Biochemist: Which surface of the target, a PIN domain-containing protein from Verrucomicrobiota, does this antibody Fv cover?

The target sequence is MVCVIDTNVLLSGLRSRQGASFQLIEHASRGRLVPVVTVPLVLEYEDVLSRPGLLPHLTASDIRGFIDWWVSMAQVHAIHLLWRPHLPDPKDDMMLEAALAAGSCTIVTFNLRHFRGSRSLGITAITPQTCLQKILHRL

The starting heavy and light chains are VH: EVQLVESGGGLVKPGGSLKLSCAASGFTYSSHIYSWVRQTPEKRLEWVAMILVFLGEEYYPDSVKGRFTISRDNAKNTLYLQMSSLRSEDTAMYYCARYKSSGILAYWGQGTLVTVSA VL: DIQMTQSPASQSASLGESVTITCLASQTLNDKLAWYQQKPGKSPQLLIYAADKLYDGVPSRFSGSGSGTKFSFKISSLQAEDFVSYYCQQYKAIPGTFGGGTKLEIK

Predicted complex (target, then binder):
């Protein structure tokens, strides 16, 4: 399954081994989920995941190691020059741009409301729980 | 300069145990993906354990699951492979290896030989 | 697990010739394939990553190509030190599985 992963989904998965977000990270290690990234999205991951107090059990080196590993498994796509923001939050535009660059793949997020406008571009947003159920049905 | 040095190999009887060590030095990064890879007498390369330190996850193939345990001492920057219930088919050169940031095994130790023979 | 089929298992060649080794994957790797060289008594050493990118310090006579499920590794103008063993490895998914190896022998 090829998808763009919201930064907050990665954050949730790294904070707790319980729940769908962590299981998605594990399924990515097995090749069952293929992340999509772009340079801006990776920079967002570095910025957010490195913020003090968010992941107190991980060192800065651990966080850098995780991001490098995530990128190593991912499809890396270049940003198209013709992309224009459609969403109120510029951070959501980064995920939408990544999904478009990958040929309109799915976005995995807790914030489905933020991506209702993306349906006009052929892009669907789903929760981590829904994504996990889709992966498990293919097994 | 990156260096990985394995130790703890030797001759052991079937059903026996060994603990392998891999001392790491020269890294500017303290947490990464580490793996044990063995090379059989037939020259096949086989993955036998992996640890994703940032997830706290350990992975094993079915051939060694329940018999081998990978672990790490962060203070000593040392990787371990605890092997038990050893079988003749476990005879191999055991390498520790570290992934570079691109997800490839760029750093390998010299290996330590494990021989399981009656 | 992703199965890797490497061929040939052995190959003879002369100094200055070129050789090609192939790996087939049981599922698409995109470009997540590496090639290693192993000299007798030594550990494997990385030559090529991302299917076609030379690792630092690797001579340009080594090259890689392919994507998806079929990958090739080529040595141009064989040198005496090149008559050793070579392995491919997929790193798309855990476990990172290896090809069966190719031993290159001098005629």
């Amino acid at each position: 399954m090829v998808c763009v992963i919201d930064t907050n989904v990665l954050l949730s998965g790294l904070r707790s081994r319980q729940g769908a977000s962590f299981q998605l990270i594990e399924h990515a290690s097995r090749g069952r989920l293929v992340p999509v990234v772009t340079v801006p999205l990776v920079l967002e991951y570095e910025d957010v995941l490195s913020r003090p107090g968010l992941l107190p059990h991980l060192t800065a080196s651990d966080i850098r190691g995780f991001i490098d590993w995530w990128v190593s498994m991912a499809q890396v796509h270049a940003i198209h020059l013709l992309w224009r923001p459609h969403l109120p939050d510029p951070k959501d535009d980064m995920m939408l741009e990544a999904a478009l660059a990958a040929g309109s793949c799915t976005i995995v997020t807790f914030n489905l409301r933020h991506f209702r406008g993306s349906r006009s571009l052929g892009i669907t947003a789903i929760t981590p729980q829904t994504c996990l159920q889709k992966i498990l049905h293919r097994l | 300069e990156v260096q990985l040095v394995e130790s703890g190999g030797g001759l052991v009887k079937p059903g026996g145990s060994l603990k392998l060590s891999c001392a790491a030095s020269g890294f500017t990064y303290s947490s990464h993906i580490y793996s044990w890879v063995r090379q059989t007498p037939e020259k096949r390369l086989e993955w036998v354990a992996m640890i994703l330190v940032f997830l706290g996850e350990e992975y094993y193939p079915d051939s060694v699951k329940g018999r081998f345990t990978i672990s790490r001492d962060n203070a000593k920057n040392t990787l371990y492979l605890q092997m038990s219930s050893l079988r003749s088919e476990d005879t191999a050169m055991y390498y520790c290896a570290r992934y570079k940031s691109s997800g490839i095994l760029a750093y390998w130790g010299q290996g330590t030989l494990v021989t399981v023979s009656a | 697990d992703i199965q890797m089929t490497q061929s040939p298992a052995s190959q003879s060649a002369s100094l200055g010739e070129s050789v090609t080794i192939t790996c087939l994957a049981s599922q698409t790797l995109n470009d997540k394939l590496a090639w290693y060289q192993q000299k007798p008594g030594k550990s494997p050493q990385l030559l090529i990553y991302a299917a076609d990118k030379l690792y630092d310090g690797v001579p340009s006579r080594f090259s890689g190509s392919g994507s998806g499920t079929k990958f090739s590794f080529k040595i141009s103008s064989l040198q005496a030190e090149d008559f050793v063993s070579y392995y491919c490895q997929q790193y798309k998914a855990i476990p990172g599985t290896f090809g069966g190896g190719t031993k290159l022998e001098i005629k």

Structural biologist: A mostly helical face, with Phe22, Ile25, Phe66 and Trp69 amid charged residues such as Arg17, Arg30 and Asp68. Numbering runs sequentially along each chain, not by an antibody scheme. All structures and binding effects here are inferred by computation, not observed.

Biochemist: What is expected of heavy Leu55 to Tyr, heavy Gly103 to Ser and light Ala93 to Gln?

Structural biologist: Binding is predicted to be greatly impaired, with no reliable pose. Leu55, in CDR-H2, packs against target Ile25 and Trp69, and its backbone hydrogen-bonds to Arg17. Gly103 grazes target Ser72, and Ala93 rests on target Arg30. Each replacement adds bulk, so crowding is plausible, but none is isolated.

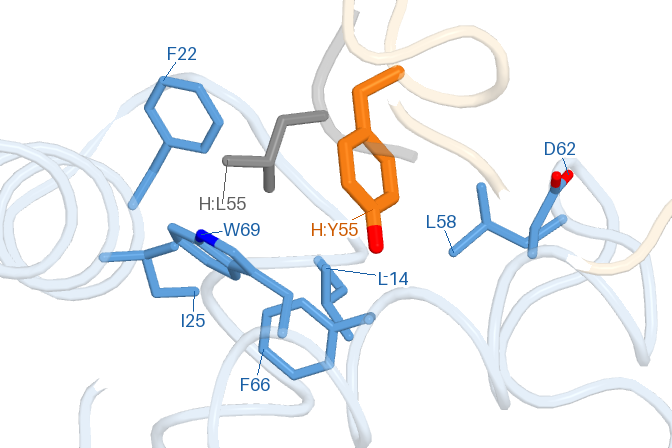
Heavy Leu55 to Tyr is overlaid on the earlier pose near target Ile25, Phe66 and Trp69, with the old side chain gray, the new orange and target residues blue. In every panel, a dashed line is a polar contact in that particular model; the text follows the consensus of the predictions, so the two can differ.

Biochemist: Should heavy Ser102 to Gly leave binding intact or change it?

Structural biologist: Change it for the better, by prediction, so this becomes the parent sequence. Both residues only brush target Ser72, and heavy Ser101 loosens against target Asp68, so contacts don't explain the gain. Glycine may let CDR-H3 bend more comfortably.

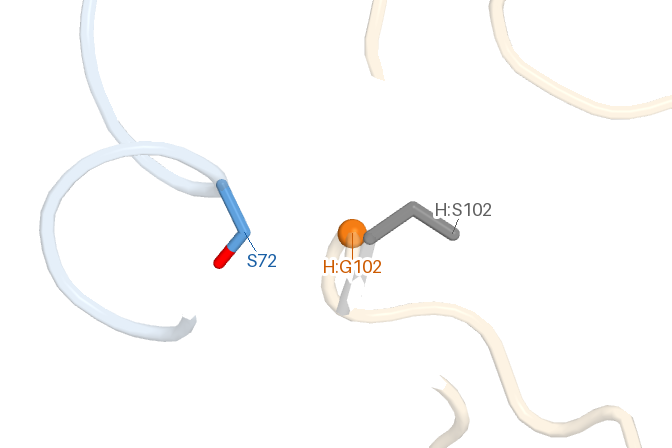
Heavy Ser102 to Gly is shown beside target Ser72.

Biochemist: If heavy Ile33 to Val, light Lys53 to Thr and light Ile94 to Val were the only differences, would binding stay the same?

Structural biologist: No, predicted binding falls sharply, and the complex cannot be placed with confidence. Ile33 lies against target Trp69, which a shorter valine might not reach. Lys53 has no steady contact, and Ile94 hydrogen-bonds to target Ser29 backbone to backbone, which valine could also do.

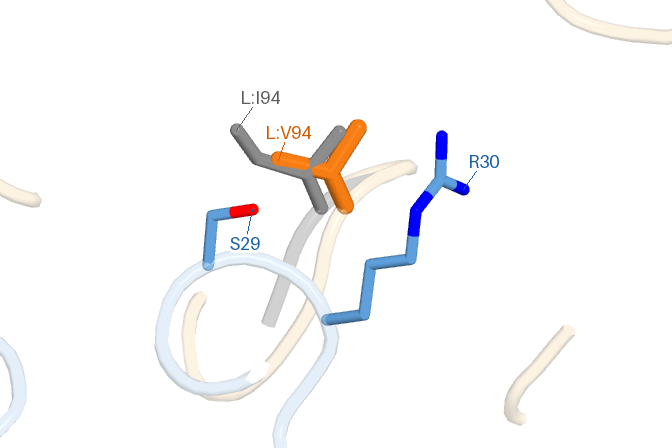
Light Ile94 to Val is shown near target Ser29 and Arg30.

Biochemist: Is a mutant with heavy Leu55 to Ile and heavy Ser101 to Arg expected to bind less well than the parent sequence?

Structural biologist: Yes, far less well in the model, with no dependable pose. Leu55 fits against target Phe22, Ile25 and Trp69, and isoleucine, branching nearer the backbone, may fit poorly. Ser101 skims target Asp68, where arginine offers a complementary charge but much more bulk. Either could be responsible.

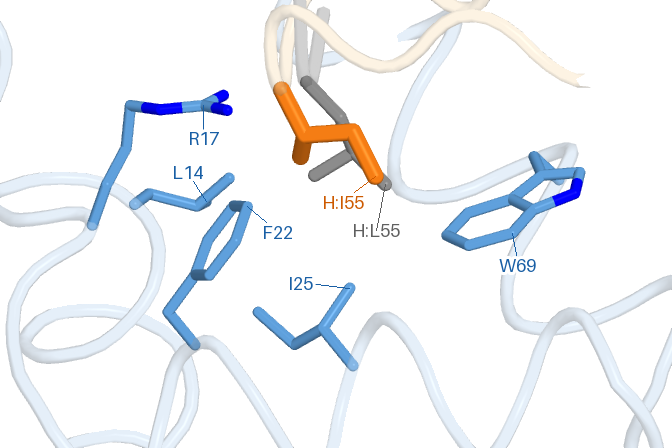
Heavy Leu55 to Ile is shown among target Phe22, Ile25 and Trp69.

Biochemist: Are heavy Ile33 to Val, light Lys92 to Asp and light Ala93 to Leu a help, a hindrance or neither?

Structural biologist: A large predicted hindrance, leaving the pose uncertain. Valine again shortens a side chain that touches target Trp69. In CDR-L3, aspartate reverses the charge where Lys92 grazes target Gly31, Val34 and Met73, and leucine may crowd target Arg30. Two setbacks make Val33 a suspect, without proving it.

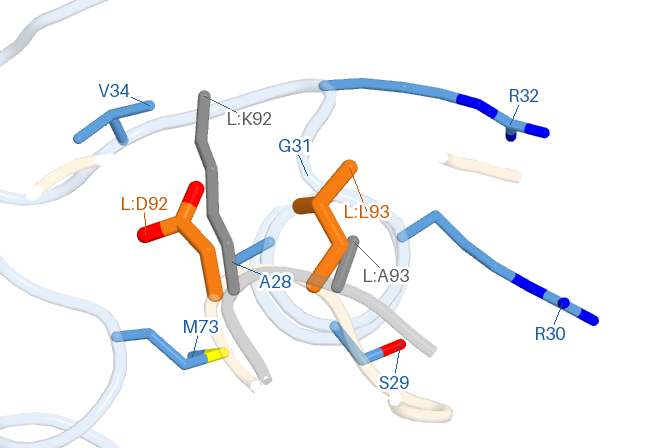
Light Ala93 to Leu and Lys92 to Asp are overlaid on the earlier pose near target Arg30, Gly31 and Val34.

Biochemist: What is the outlook for heavy Ser30 to Lys, heavy Gly102 to Val and light Pro95 to Tyr?

Structural biologist: Binding is predicted to be much weaker, with no trustworthy pose. The original residues only skim target Ser61, Ser72 and Arg30, respectively, so lost contacts explain little. Removing a glycine and a proline may reshape both CDR3 loops.

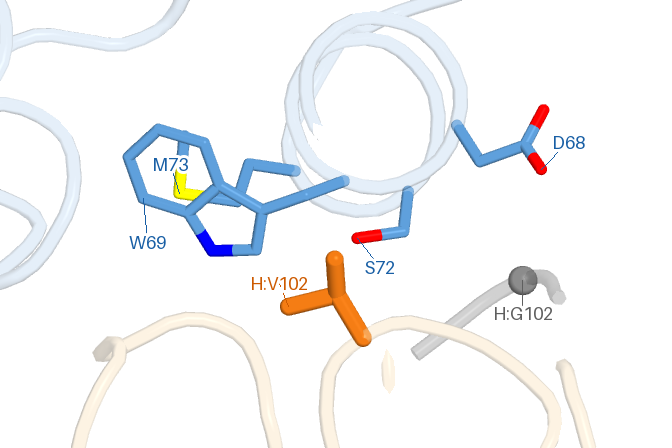
Heavy Gly102 to Val is overlaid on the earlier pose near target Asp68, Trp69 and Ser72.

Biochemist: Do heavy Leu52 to Phe, heavy Tyr59 to Leu and light Lys92 to Thr preserve binding or alter it?

Structural biologist: The prediction is a large change for the worse, without a settled pose. Leu52 sits against target Trp69, where phenylalanine may be too big. Tyr59 lies on target Arg30, and leucine lacks the flat ring that suits arginine. Lys92 has only glancing contacts to lose.

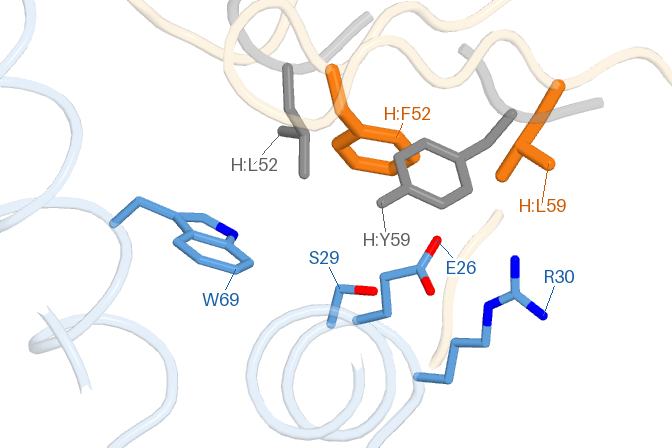
Heavy Tyr59 to Leu and Leu52 to Phe are shown with target Glu26, Ser29, Arg30 and Trp69.

Biochemist: With heavy Ser30 to Glu, heavy Ser31 to Gly and light Lys92 to Phe, would binding be unchanged?

Structural biologist: No, it is expected to increase, and all three carry forward. Phe92 packs onto target Gly31 and Val34, a nonpolar patch the lysine only brushed. Heavy Gly31 gains a backbone hydrogen bond to target Asp62 where serine had no steady contact. Glu30, like its predecessor, touches lightly, and heavy His32 stops packing on target Ser61. The credit belongs to the set.

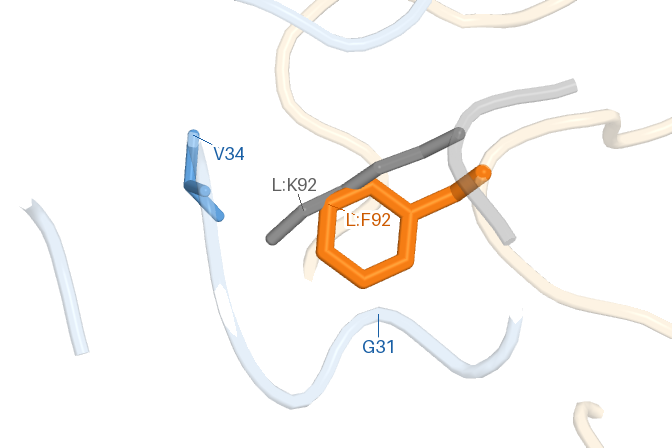
Light Lys92 to Phe is shown with target Gly31 and Val34.

Biochemist: Would heavy Glu57 to Lys, light Phe92 to His and light Ile94 to Val weaken predicted binding?

Structural biologist: No, this mutant is predicted to bind better and becomes the parent sequence. Position 57 lies between opposite charges, so lysine gives up a salt bridge to target Arg17, now a like-charged neighbor, but escapes repulsion from target Glu26. His92 trades packing on target Val34 for a hydrogen bond to the target Gly31 backbone. Val94 keeps the backbone bond to target Ser29, so it is tolerated here. In CDR-H1, His32 gains a bond to target Ser61 while Gly31 loses its bond to target Asp62.

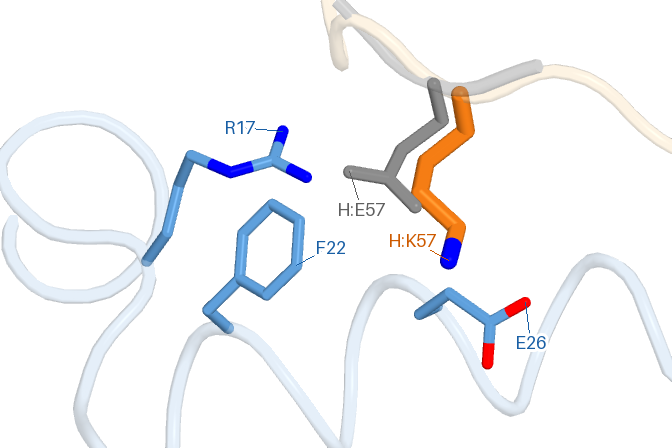
Heavy Glu57 to Lys is shown with target Arg17, Phe22 and Glu26.

Biochemist: What is your verdict on light Ala93 to Gly?

Structural biologist: Neither help nor hindrance, as modelled, so the parent sequence keeps alanine. Packing on target Arg30 gives way to slight contact with target Ser29, Arg30 and Gly31, while hydrogen bonds reshuffle around the heavy chain. The methyl group seems dispensable.

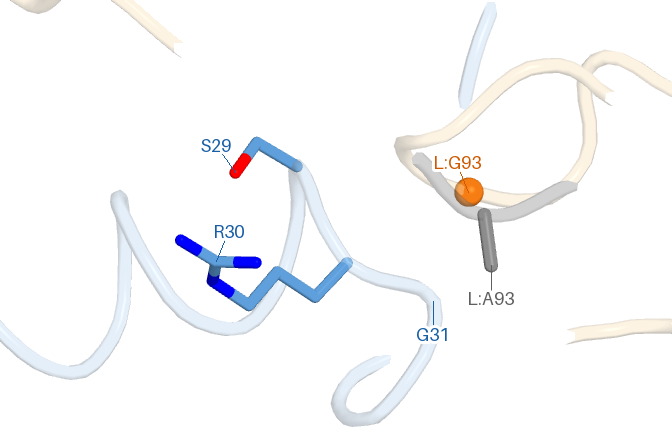
Light Ala93 to Gly is shown beside target Ser29, Arg30 and Gly31.

Biochemist: What is expected of heavy Lys57 to Glu, heavy Tyr99 to Ser and light His92 to Phe?

Structural biologist: Binding is predicted to improve, and these carry forward. Glu57 regains the salt bridge to target Arg17, despite nearby Glu26, and Phe92 again covers target Gly31 and Val34. Heavy Phe54 and Tyr59 recover packing on target Asp62 and Arg30, though heavy His32 leaves Asp62. Neither residue at 99 steadily touches the target, so any effect there is presumably indirect. Since positions 57 and 92 have changed both ways in improving mutants, neither has a proven preference between those alternatives.

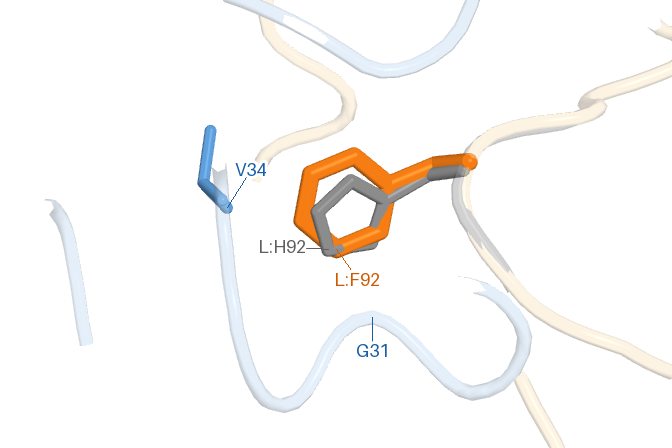
Light His92 to Phe is shown with target Gly31 and Val34.

Biochemist: Should heavy His32 to Gly, Leu55 to Thr and Tyr59 to Thr leave binding intact?

Structural biologist: They are predicted to worsen it greatly, with no credible pose. His32 hydrogen-bonds to target Ser61, Leu55 nestles against target Ile25, Phe66 and Trp69, and Tyr59 hydrogen-bonds to target Glu26 and Ser29 while lying on Arg30. The smaller replacements probably cannot reach those partners.

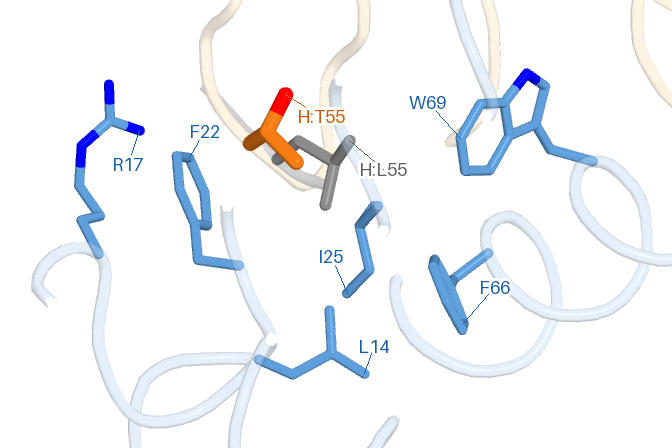
Heavy Leu55 to Thr is shown among target Ile25, Phe66 and Trp69.

Biochemist: If only light Asn30 to Leu and light Lys32 to Ile differed, would binding hold steady?

Structural biologist: No, computed binding drops steeply and the pose shifts. Lys32, in CDR-L1, hydrogen-bonds to the backbone of target Ser72 and Ala74 at a helix end. Isoleucine's side chain cannot, and it settles on target Gly31. Position 30 drifts from grazing target Val34 and Gln75 to grazing Arg138, and heavy Leu52 and Phe54 leave target Trp69. The lysine may therefore anchor the orientation.

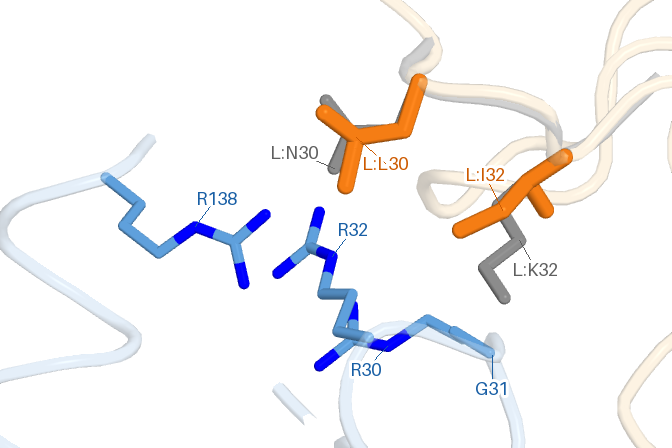
Light Lys32 to Ile and Asn30 to Leu are shown near target Gly31 and Arg138, with the old binder overlaid on the new pose.

Biochemist: Is the mutant with heavy Ser101 to Ala and Ile104 to Glu expected to bind less well?

Structural biologist: No, the model has it binding better, and both are kept. Ala101 packs against target Asp68, which serine only skimmed, perhaps because a methyl tucks in more readily. Glu104 brushes target Ser72, whereas isoleucine had no steady contact. Heavy Glu30 gains packing on target Thr59, and heavy Gly103 loses a backbone bond to target Ser72.

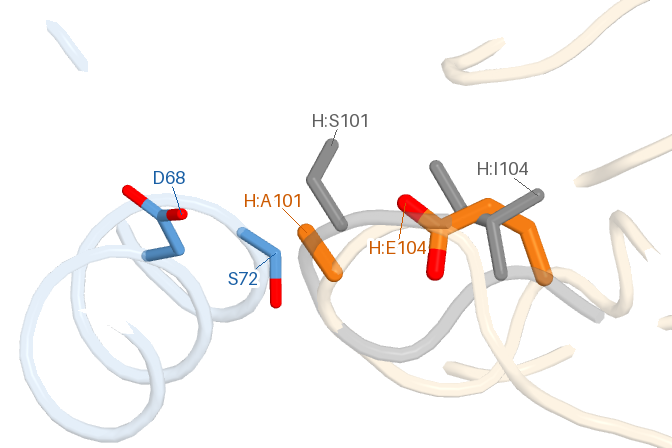
Heavy Ser101 to Ala and Ile104 to Glu are shown with target Asp68 and Ser72.

Biochemist: Do heavy His32 to Lys, heavy Glu58 to Ile and light Ala93 to Gly help or hinder?

Structural biologist: They hinder greatly, by prediction, so the parent sequence stands. Neither heavy position steadily contacts the target before or after, yet heavy Glu57 loses packing on target Glu26, and Tyr59 on Glu26 and Ser29. Gly93 loosens against target Arg30, but alone it was neutral in an earlier parent, so the heavy replacements may be disturbing their loops.

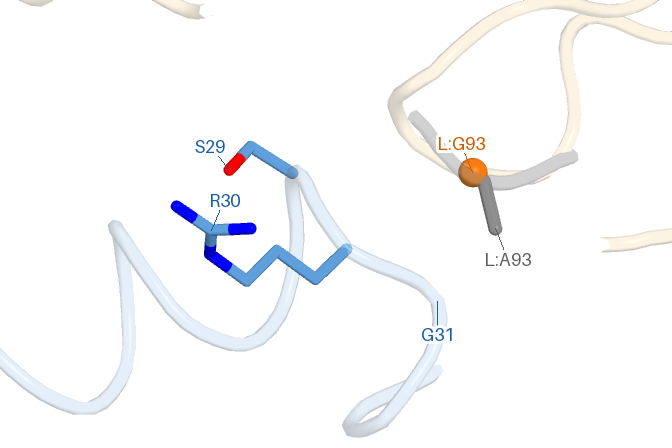
Light Ala93 to Gly is shown with target Ser29, Arg30 and Gly31.

Biochemist: Which design is best overall?

Structural biologist: The one that adds heavy Ala101 and Glu104. It also carries heavy Glu30, Gly31, Ser99 and Gly102, and light Phe92 and Val94. It is predicted to bind far better than the start, with a confidently modelled interface.

Its sequences are VH: EVQLVESGGGLVKPGGSLKLSCAASGFTYEGHIYSWVRQTPEKRLEWVAMILVFLGEEYYPDSVKGRFTISRDNAKNTLYLQMSSLRSEDTAMYYCARSKAGGELAYWGQGTLVTVSA VL: DIQMTQSPASQSASLGESVTITCLASQTLNDKLAWYQQKPGKSPQLLIYAADKLYDGVPSRFSGSGSGTKFSFKISSLQAEDFVSYYCQQYFAVPGTFGGGTKLEIK

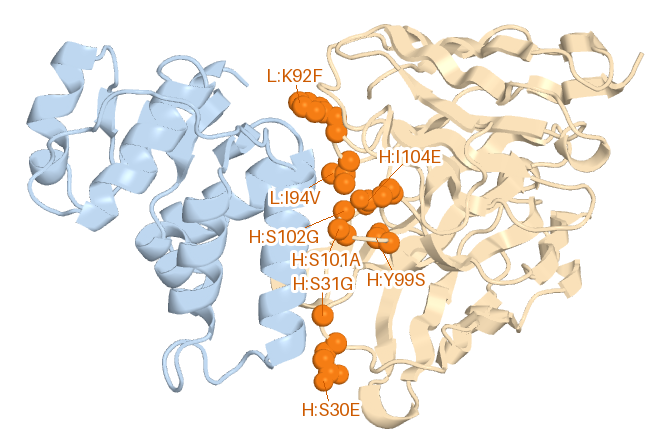
The whole final complex is shown with the target pale blue, the binder pale orange and side chains that differ from the start as orange spheres.

Biochemist: So what does this target want from a binder?

Structural biologist: The predictions favor heavy Ile33, Leu52, Phe54 and Leu55 as a hydrophobic cluster around target Trp69. Beside it, heavy Glu57 pairs with target Arg17, though lysine is tolerated, and heavy Tyr59 offers its ring and hydroxyl to target Glu26, Ser29 and Arg30. Light Lys32 supplies hydrogen bonds at the helix end, a ring at light 92 covers target Gly31, and the backbone of light 94 holds target Ser29.

They also favor small residues at heavy 31, 101 and 102 and light 93. They argue against reshaping the cluster, shortening heavy Tyr59, making light 32 hydrophobic or adding bulk at heavy 101 to 103 and light 93. Most replacements come in groups, so these single-position preferences remain inferences.